# Shaping a minibinder against a restriction endonuclease

The target is a restriction endonuclease from Morganellaceae, or possibly one domain of it. The site combines a helical surface with a neighboring strand and loops, which a 63-residue minibinder meets mainly through its second and third helices.

Target sequence: MKLNPNKNISSEAVTLTKAINMLLSESYEHKLKFLADKKISCEDWLKSELLFLMTEMKLSIWDRPRISKKPCRFADIGFTAADESLCDNYNFIEIKIWQYGTQNKHAKSTALDIKKLRDCDYKREHFLLIFTMLESAKSHEDIAAKWQEYRKKIENILEDEKYTGEIIIDNPLCFGGPFGVMLFSIKP

Starting binder: DEAEQVERIARELLALLREDGFSSFDEQVVRQIARRPKDGNVESAASQLEILLTAAERERASR

The predicted pose of the binder on its target:
Amino acid sequence: MKLNPNKNISSEAVTLTKAINMLLSESYEHKLKFLADKKISCEDWLKSELLFLMTEMKLSIWDRPRISKKPCRFADIGFTAADESLCDNYNFIEIKIWQYGTQNKHAKSTALDIKKLRDCDYKREHFLLIFTMLESAKSHEDIAAKWQEYRKKIENILEDEKYTGEIIIDNPLCFGGPFGVMLFSIKP
Amino acid sequence: DEAEQVERIARELLALLREDGFSSFDEQVVRQIARRPKDGNVESAASQLEILLTAAERERASR
């Protein structure tokens, strides 16, 4: 999976790239480091702040939208730039936080989310957003190595499922670490 | 060399954004991507800036 964007990058991916980088701005640096250092669960906060930023960018947003009926499944975030009444053009985001546990456990959980997005009722580009907060006394090199191993597992899952997926953001040492962010685009 | 690419693309994009009167939000995004090439994935920073430059060029061409 390549980092360099192809010529067909979607406006949805551009918008998410902007929103996520604003979430990683200096305005949030101290809070994000505090949450990581104190091992405080931050999933709801990160989701809420991302939703707010997306609203500031004039997106229509939905919290925990239903994405399939049989079986009933939900995503973390739904959004559209289009008029909802005219086109039913929803894009979904699954958010994963990795703070503890093994890479294999998190990769298996992520594989289920990828399959959920693949099998949903909306056949559009969807996104997987992964935050890591791997607090460690270990070096930045060790964090980066674990990051690369995890990314490769996700890429292998996407290839095995025969997705056309792209990695858009791969920042393993945000704020000098240990906070990391990945954004994947998942196309049907 | 990739760090130089990040700085070059960031300067080009900032110049384009200012010329077209783009929002301070977009300028802040560019600065956030460019500010940490040594502490992050420099290739990802360059790729993200190229995405934003492509998007800005598409918007300009559509006018």
């Amino acid at each position: 999976m390549k980092l360099n964007p192809n010529k067909n990058i979607s406006s949805e991916a551009v918008t998410l790239t902007k929103a996520i980088n604003m979430l990683l701005s200096e305005s949030y640096e101290h809070k994000l480091k505090f949450l990581a250092d104190k091992k405080i669960s931050c999933e709801d906060w990160l989701k809420s702040e991302l939703l707010f930023l997306m609203t500031e960018m004039k997106l229509s947003i939905w919290d925990r939208p239903r994405i399939s009926k049989k079986p009933c499944r939900f995503a973390d975030i739904g959004f559209t730039a289009a008029d909802e009444s005219l086109c039913d053009n929803y894009n979904f985001i699954e958010i994963k936080i990795w703070q503890y546990g093994t890479q294999n456990k998190h990769a298996k959980s992520t594989a289920l989310d990828i399959k959920k997005l693949r099998d949903c009722d909306y056949k559009r580009e969807h996104f997987l957003l992964i935050f890591t907060m791997l607090e460690s006394a270990k070096s930045h090199e060790d964090i980066a190595a674990k990051w690369q191993e995890y990314r490769k597992k996700i890429e292998n899952i996407l290839e095995d499922e025969k997705y056309t997926g792209e990695i858009i953001i791969d920042n393993p040492l945000c704020f000098g670490g240990p906070f990391g962010v990945m954004l994947f685009s998942i196309k049907p | 060399d990739e760090a130089e690419q990040v700085e070059r693309i960031a300067r080009e994009l900032l110049a384009l954004l200012r010329e077209d009167g783009f929002s301070s939000f977009d300028e802040q995004v560019v600065r956030q991507i460019a500010r940490r090439p040594k502490d992050g994935n420099v290739e990802s920073a360059a790729s993200q800036l190229e995405i934003l430059l492509t998007a800005a060029e598409r918007e300009r061409a559509s006018r």

All structures and binding effects here are computed predictions, with no experimental measurement behind them. Each mutant is built on and compared with the baseline, the best design so far. Replacements always refer to binder positions.

## 1. Positions 36, 50 and 55

With R to K at position 36, E to A at 50 and A to V at 55, predicted affinity decreases sharply. The mutant has no reliable pose. Of the original residues, only A55 is firmly engaged, against target V14, so a branched side chain may crowd that spot.

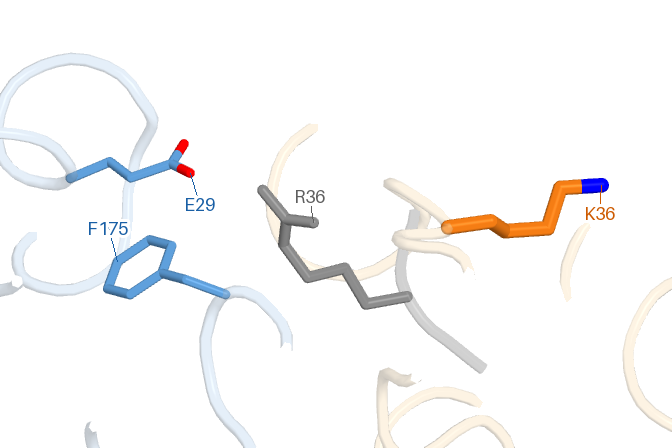
R to K at 36 near target E29 and F175, with the old side chain gray, the new one orange and target residues blue. Here and below, any dashes link polar atoms that lie close in one sampled model; the description keeps to bonds found in a majority of the models.

## 2. Positions 25, 26 and 58

Replacing F with W at position 25, D with N at 26 and R with H at 58 brings a large predicted loss. No convincing complex emerges. In the baseline, F25 rests on target M22 and M57, D26 pairs with target K18, and R58 hydrogen-bonds to the backbone of target I9. Disturbing these together leaves the cause open.

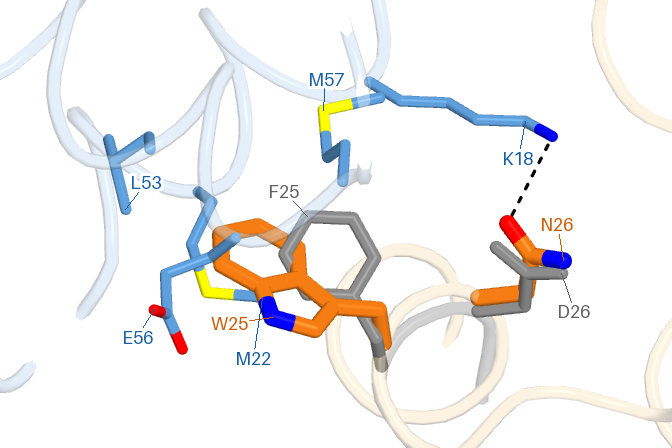
F to W at 25 and D to N at 26, with target K18, M22 and M57.

## 3. Positions 29, 43 and 44

The mutant with V to W at position 29, E to L at 43 and S to H at 44 is predicted to bind far more weakly. Its placement is uncertain. The original V29 fits against target K18 and M22, and S44 bonds to the backbone of target D170; either spot may lack room for a ring.

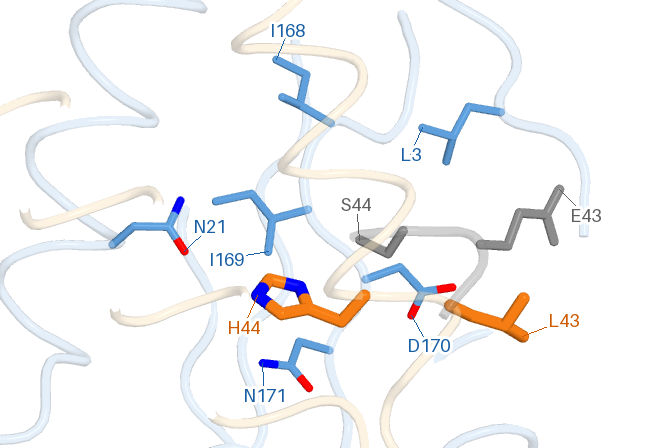
S to H at 44 and E to L at 43, with target L3, I169 and D170.

## 4. Positions 33, 52 and 58

Predicted affinity is much lower with I to K at position 33, L to I at 52 and R to Q at 58. There is no trustworthy pose to inspect. Baseline I33 and L52 lie against target N21 and K18, respectively, where added charge or altered branching could spoil the fit.

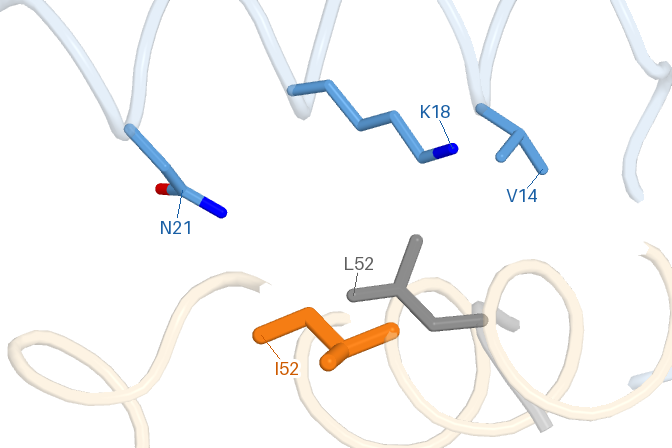
L to I at 52, with target V14, K18 and N21.

## 5. Positions 33, 43 and 47

Changing I to F at position 33, E to D at 43 and S to D at 47 is predicted to diminish binding greatly. Docking is again unresolved. Phenylalanine may be too bulky where I33 meets target N21, and aspartate may be a poor substitute for S47 beside the nonpolar target L3.

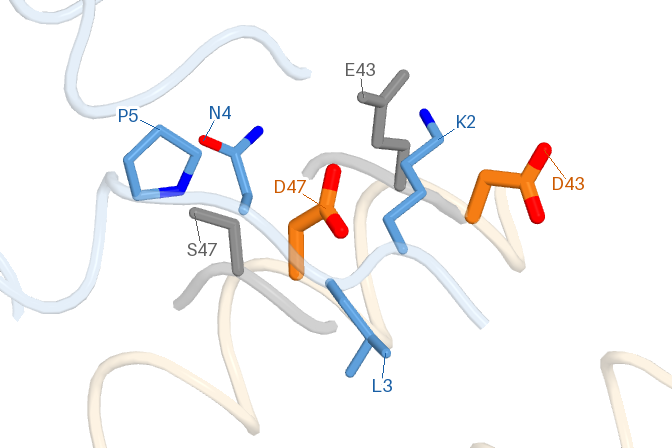
S to D at 47 and E to D at 43, with target K2, L3 and P5.

## 6. Positions 5, 37 and 51

With Q to E at position 5, P to G at 37 and I to M at 51, predicted affinity increases. This mutant becomes the baseline.

M51 keeps the isoleucine's contacts with target I9 and V14, gives up P5 and reaches T17 and I168. A flexible, nonpolar chain plausibly suits this recess between helix and strand. Positions 5 and 37 make no steady contact, but glycine may let nearby residues settle: binder R36 now bonds to the backbone of target L24, and binder N41 trades its bond to target D170 for one to the L173 backbone.

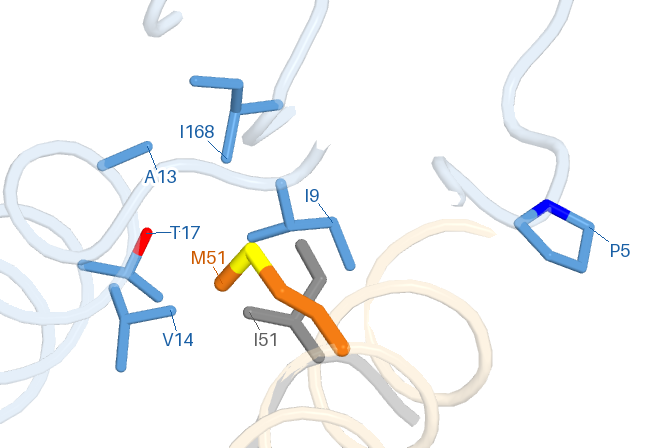
I to M at 51, with target I9, V14, T17 and I168.

## 7. Positions 26, 46 and 57

D to E at position 26, A to I at 46 and E to R at 57 together give a predicted loss. Binder E26 preserves the salt bridge to target K18, and the other replacements stay clear of the target. However, binder R36 and D39 both lose hold of target F175, which may outweigh N41 regaining target D170.

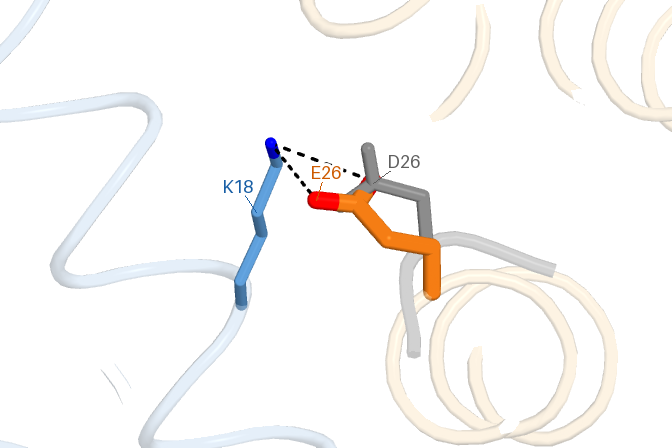
D to E at 26, with target K18.

## 8. Positions 25, 43 and 58

Predicted affinity decreases steeply with F to H at position 25, E to F at 43 and R to E at 58. No dependable pose is found. Histidine is more polar than phenylalanine and probably a poorer partner for target M22 and M57. The baseline's E43 contact with target L3 and R58 bonds to the target K7 and I9 backbone are also at stake.

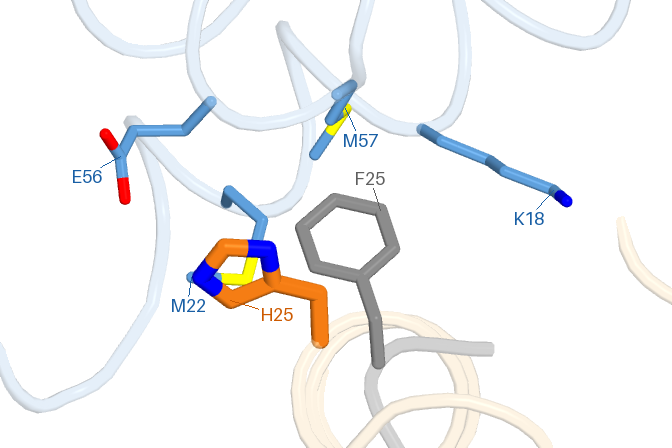
F to H at 25, with target K18, M22 and M57.

## 9. Positions 28, 32 and 36

Replacing Q with K at position 28, Q with A at 32 and R with N at 36 is predicted to boost binding. All three carry forward into the new baseline.

K28 stays on target M22 and adds a hydrogen bond to S27, while A32 keeps target S25 but releases N21. Like the arginine, N36 bonds to the backbone of target L24. It also bonds to the target F175 backbone and, through its own main chain, to target N171. A compact amide, able to donate and accept hydrogen bonds, seems well matched to this exposed backbone, though its contribution is not isolated.

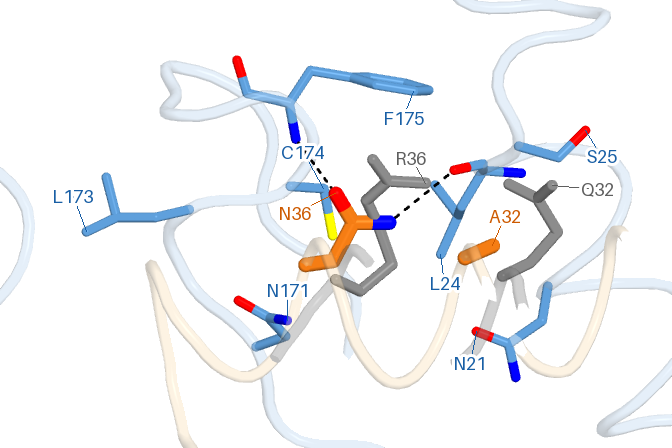
R to N at 36 and Q to A at 32, with target L24, S25, N171 and F175.

## 10. Positions 25, 33 and 47

F to I at position 25, I to L at 33 and S to Q at 47 produce a large predicted loss. The binder shifts, and none of the new residues holds a steady contact. Position 25 leaves target M22 and M57, and position 33 leaves target N21. Both remain hydrophobic, which suggests that shape matters too.

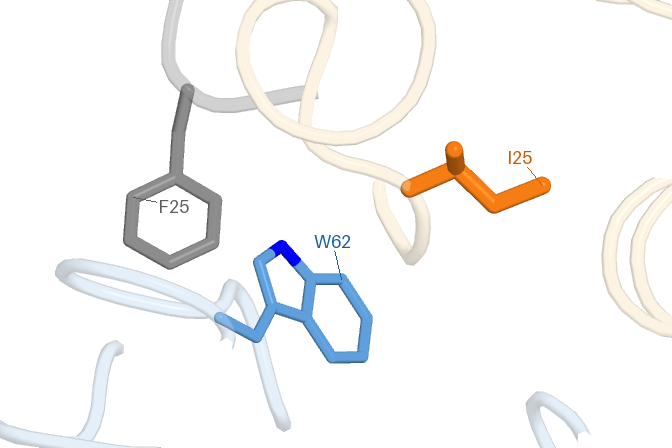
F to I at 25, with the old binder laid onto the new pose and target W62 shown.

## 11. Positions 32, 36, 39 and 50

The mutant with A to Q at position 32, N to R at 36, D to R at 39 and E to D at 50 is predicted to bind much more weakly. The pose moves. Q32 gains a bond to the target E26 backbone and R39 pairs with target E29, but R39 also sits near the like charge of target K33. R36 lacks the asparagine's bonds to target N171 and F175, and binder R35 loses target E29. The new pairings appear to come at the expense of the old.

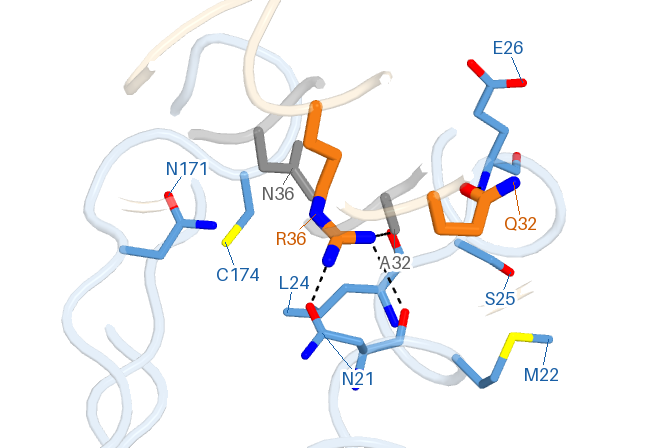
N to R at 36 and A to Q at 32, with target N21, L24, S25 and E26.

## 12. Positions 39, 44, 47 and 58

Predicted affinity is essentially unchanged by D to F at position 39, S to N at 44, S to Q at 47 and R to E at 58, so the baseline stays. F39 spreads over target L173, F175 and G176, N44 adds a bond to the target I168 backbone, and Q47 touches target P5. These contacts do not explain the flat result. Position 58, already marginal, loses contact altogether.

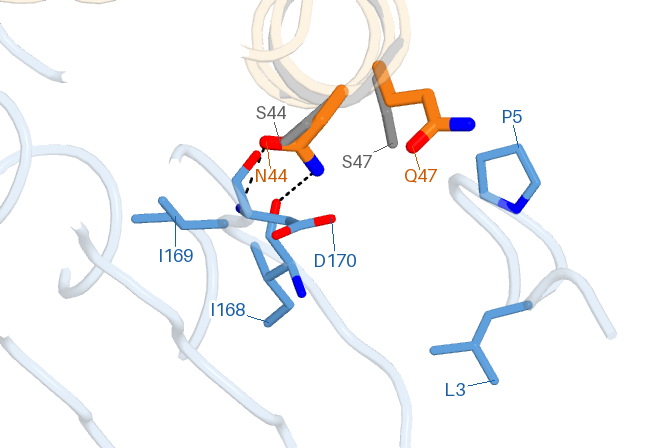
S to N at 44 and S to Q at 47, with target P5, I168, I169 and D170.

## 13. Positions 22, 42, 44 and 47

F to L at position 22, V to P at 42, S to N at 44 and S to R at 47 yield a predicted gain. The mutant takes over as baseline.

Only N44 steadily touches the target, extending the serine's bond to the D170 backbone with one to I168 and resting against I169. It did the same in mutant 12 without a net gain, so it cannot take sole credit. P42 might stabilize the start of helix 3. The gain comes despite losing the salt bridge from binder D26 to target K18.

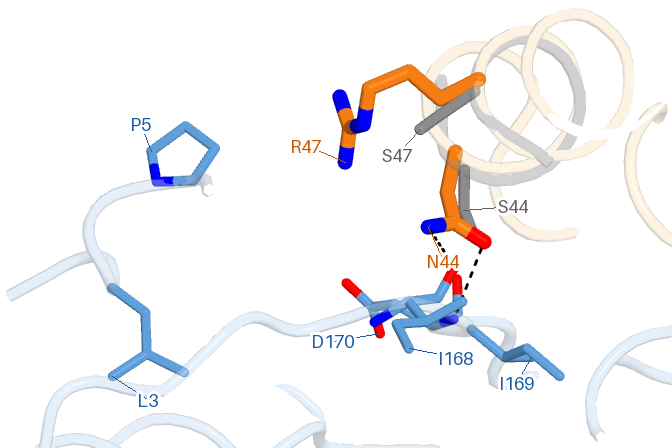
S to N at 44 and S to R at 47, with target I168, I169 and D170.

## 14. Positions 29, 37 and 51

With V to W at position 29, G to Q at 37 and M to W at 51, predicted affinity is far lower. No credible pose remains. Baseline V29 fits against target K18 and M22, and M51 among target I9, V14, T17 and I168, so the rigid indoles may overfill these spaces.

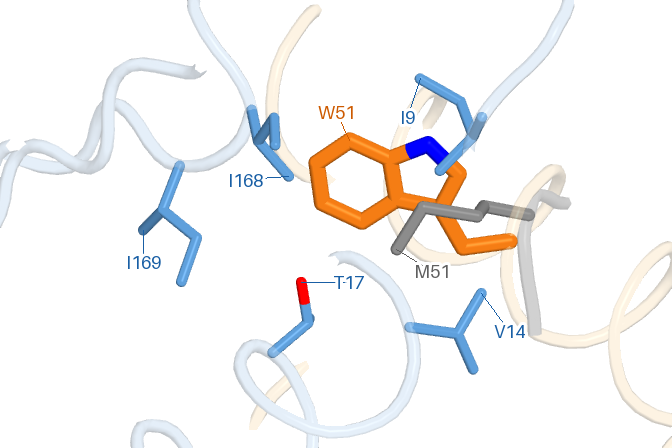
M to W at 51, laid onto the earlier pose, with target I9, V14, T17 and I168.

## 15. Positions 28, 32 and 47

K to E at position 28, A to V at 32 and R to F at 47 are predicted to diminish binding. V32 adds contacts with target N21 and L24, and F47 reaches target I168. Yet E28 lacks the lysine's bond to target S27, and binder V29 comes off target M22. The extra bulk may nudge helix 2 out of its seat.

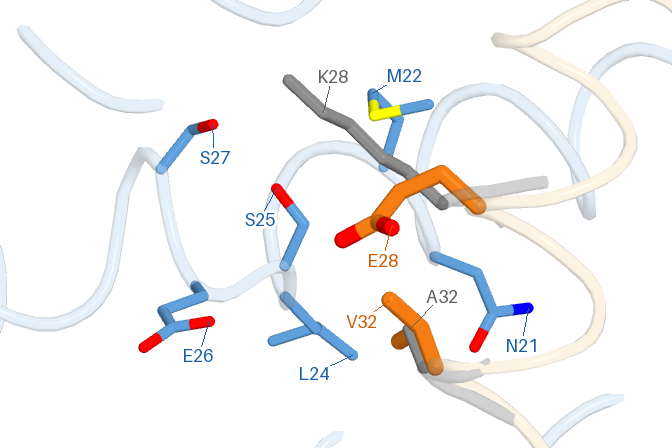
K to E at 28 and A to V at 32, with target N21, M22, L24 and S25.

## 16. Positions 26, 35, 44 and 48

Predicted affinity decreases markedly with D to E at position 26, R to L at 35, N to D at 44 and Q to Y at 48. The complex is poorly defined. Leucine cannot reproduce the R35 salt bridge to target E29, and aspartate cannot donate hydrogen bonds as N44 does and would face the acidic target D170. Tyrosine may not fit where Q48 bonds to target N21.

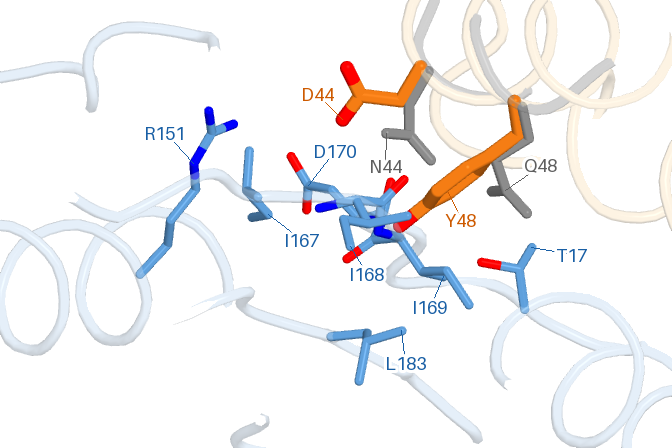
Q to Y at 48 and N to D at 44, laid onto the earlier pose, with target T17, I168, I169 and D170.

## 17. Positions 28, 62 and 63

K to E at position 28, S to A at 62 and R to Q at 63 leave predicted affinity about level, and the baseline is retained. E28 keeps target M22 and S27 and adds a bond to S25, while the terminal positions make no steady contact. This tolerance suggests that the predicted loss in mutant 15 owes more to V32 or F47.

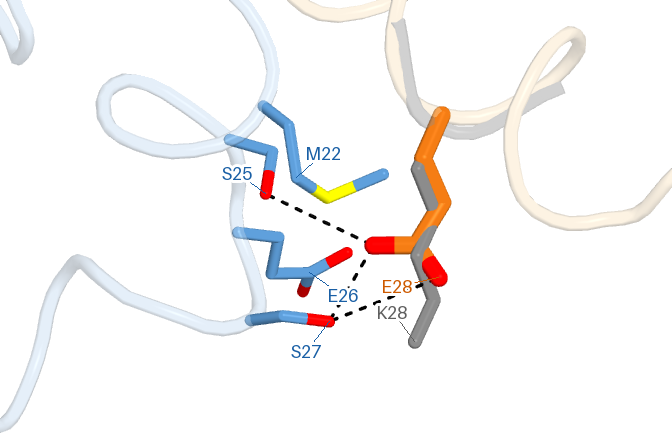
K to E at 28, with target M22, S25 and S27.

## The resulting design

Mutant 13 is the best overall, combining the replacements from mutants 6, 9 and 13. It is predicted to bind far more tightly than the starting design, with a confidently modelled interface.

Final binder: DEAEEVERIARELLALLREDGLSSFDEKVVRAIARNGKDGNPENAARQLEMLLTAAERERASR

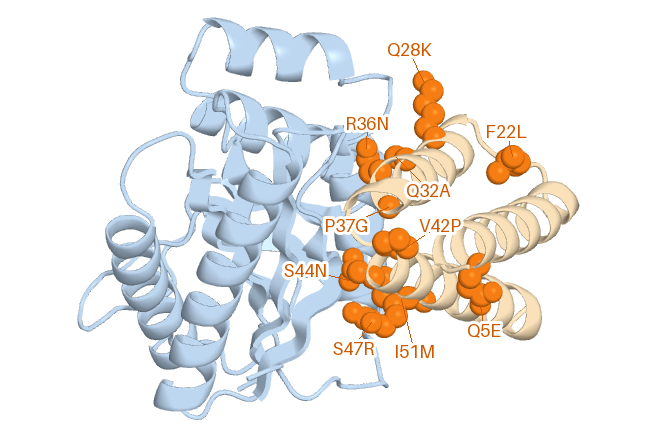
The final complex, with the target pale blue, the binder pale orange and side chains that differ from the start as orange spheres.

## What the target wants

Along the target's helical surface, the predictions favor closely fitted nonpolar side chains: binder F25 on target M22 and M57, V29 and L52 at target K18, I33 on target N21, and a small A55 on target V14. Flexible M51 spans from target I9 and V14 to I168.

At the target's strand and loops, they favor amides. Binder N36 bonds to the backbone of target L24 and F175, N41 to target D170, and N44 to the backbone of target I168 and D170. Nearby, binder Q48 bonds to target N21 and R35 pairs with target E29. Position 32 fares best small, while 28 tolerates either charge and 58 appears dispensable.

The predictions argue against exchanging binder F25 or I33, placing large rings at 29, 48 or 51, and putting histidine or aspartate at 44. Since every replacement comes with others, these preferences are inferences. Extra contacts alone do not ensure higher predicted affinity, especially when they displace existing ones.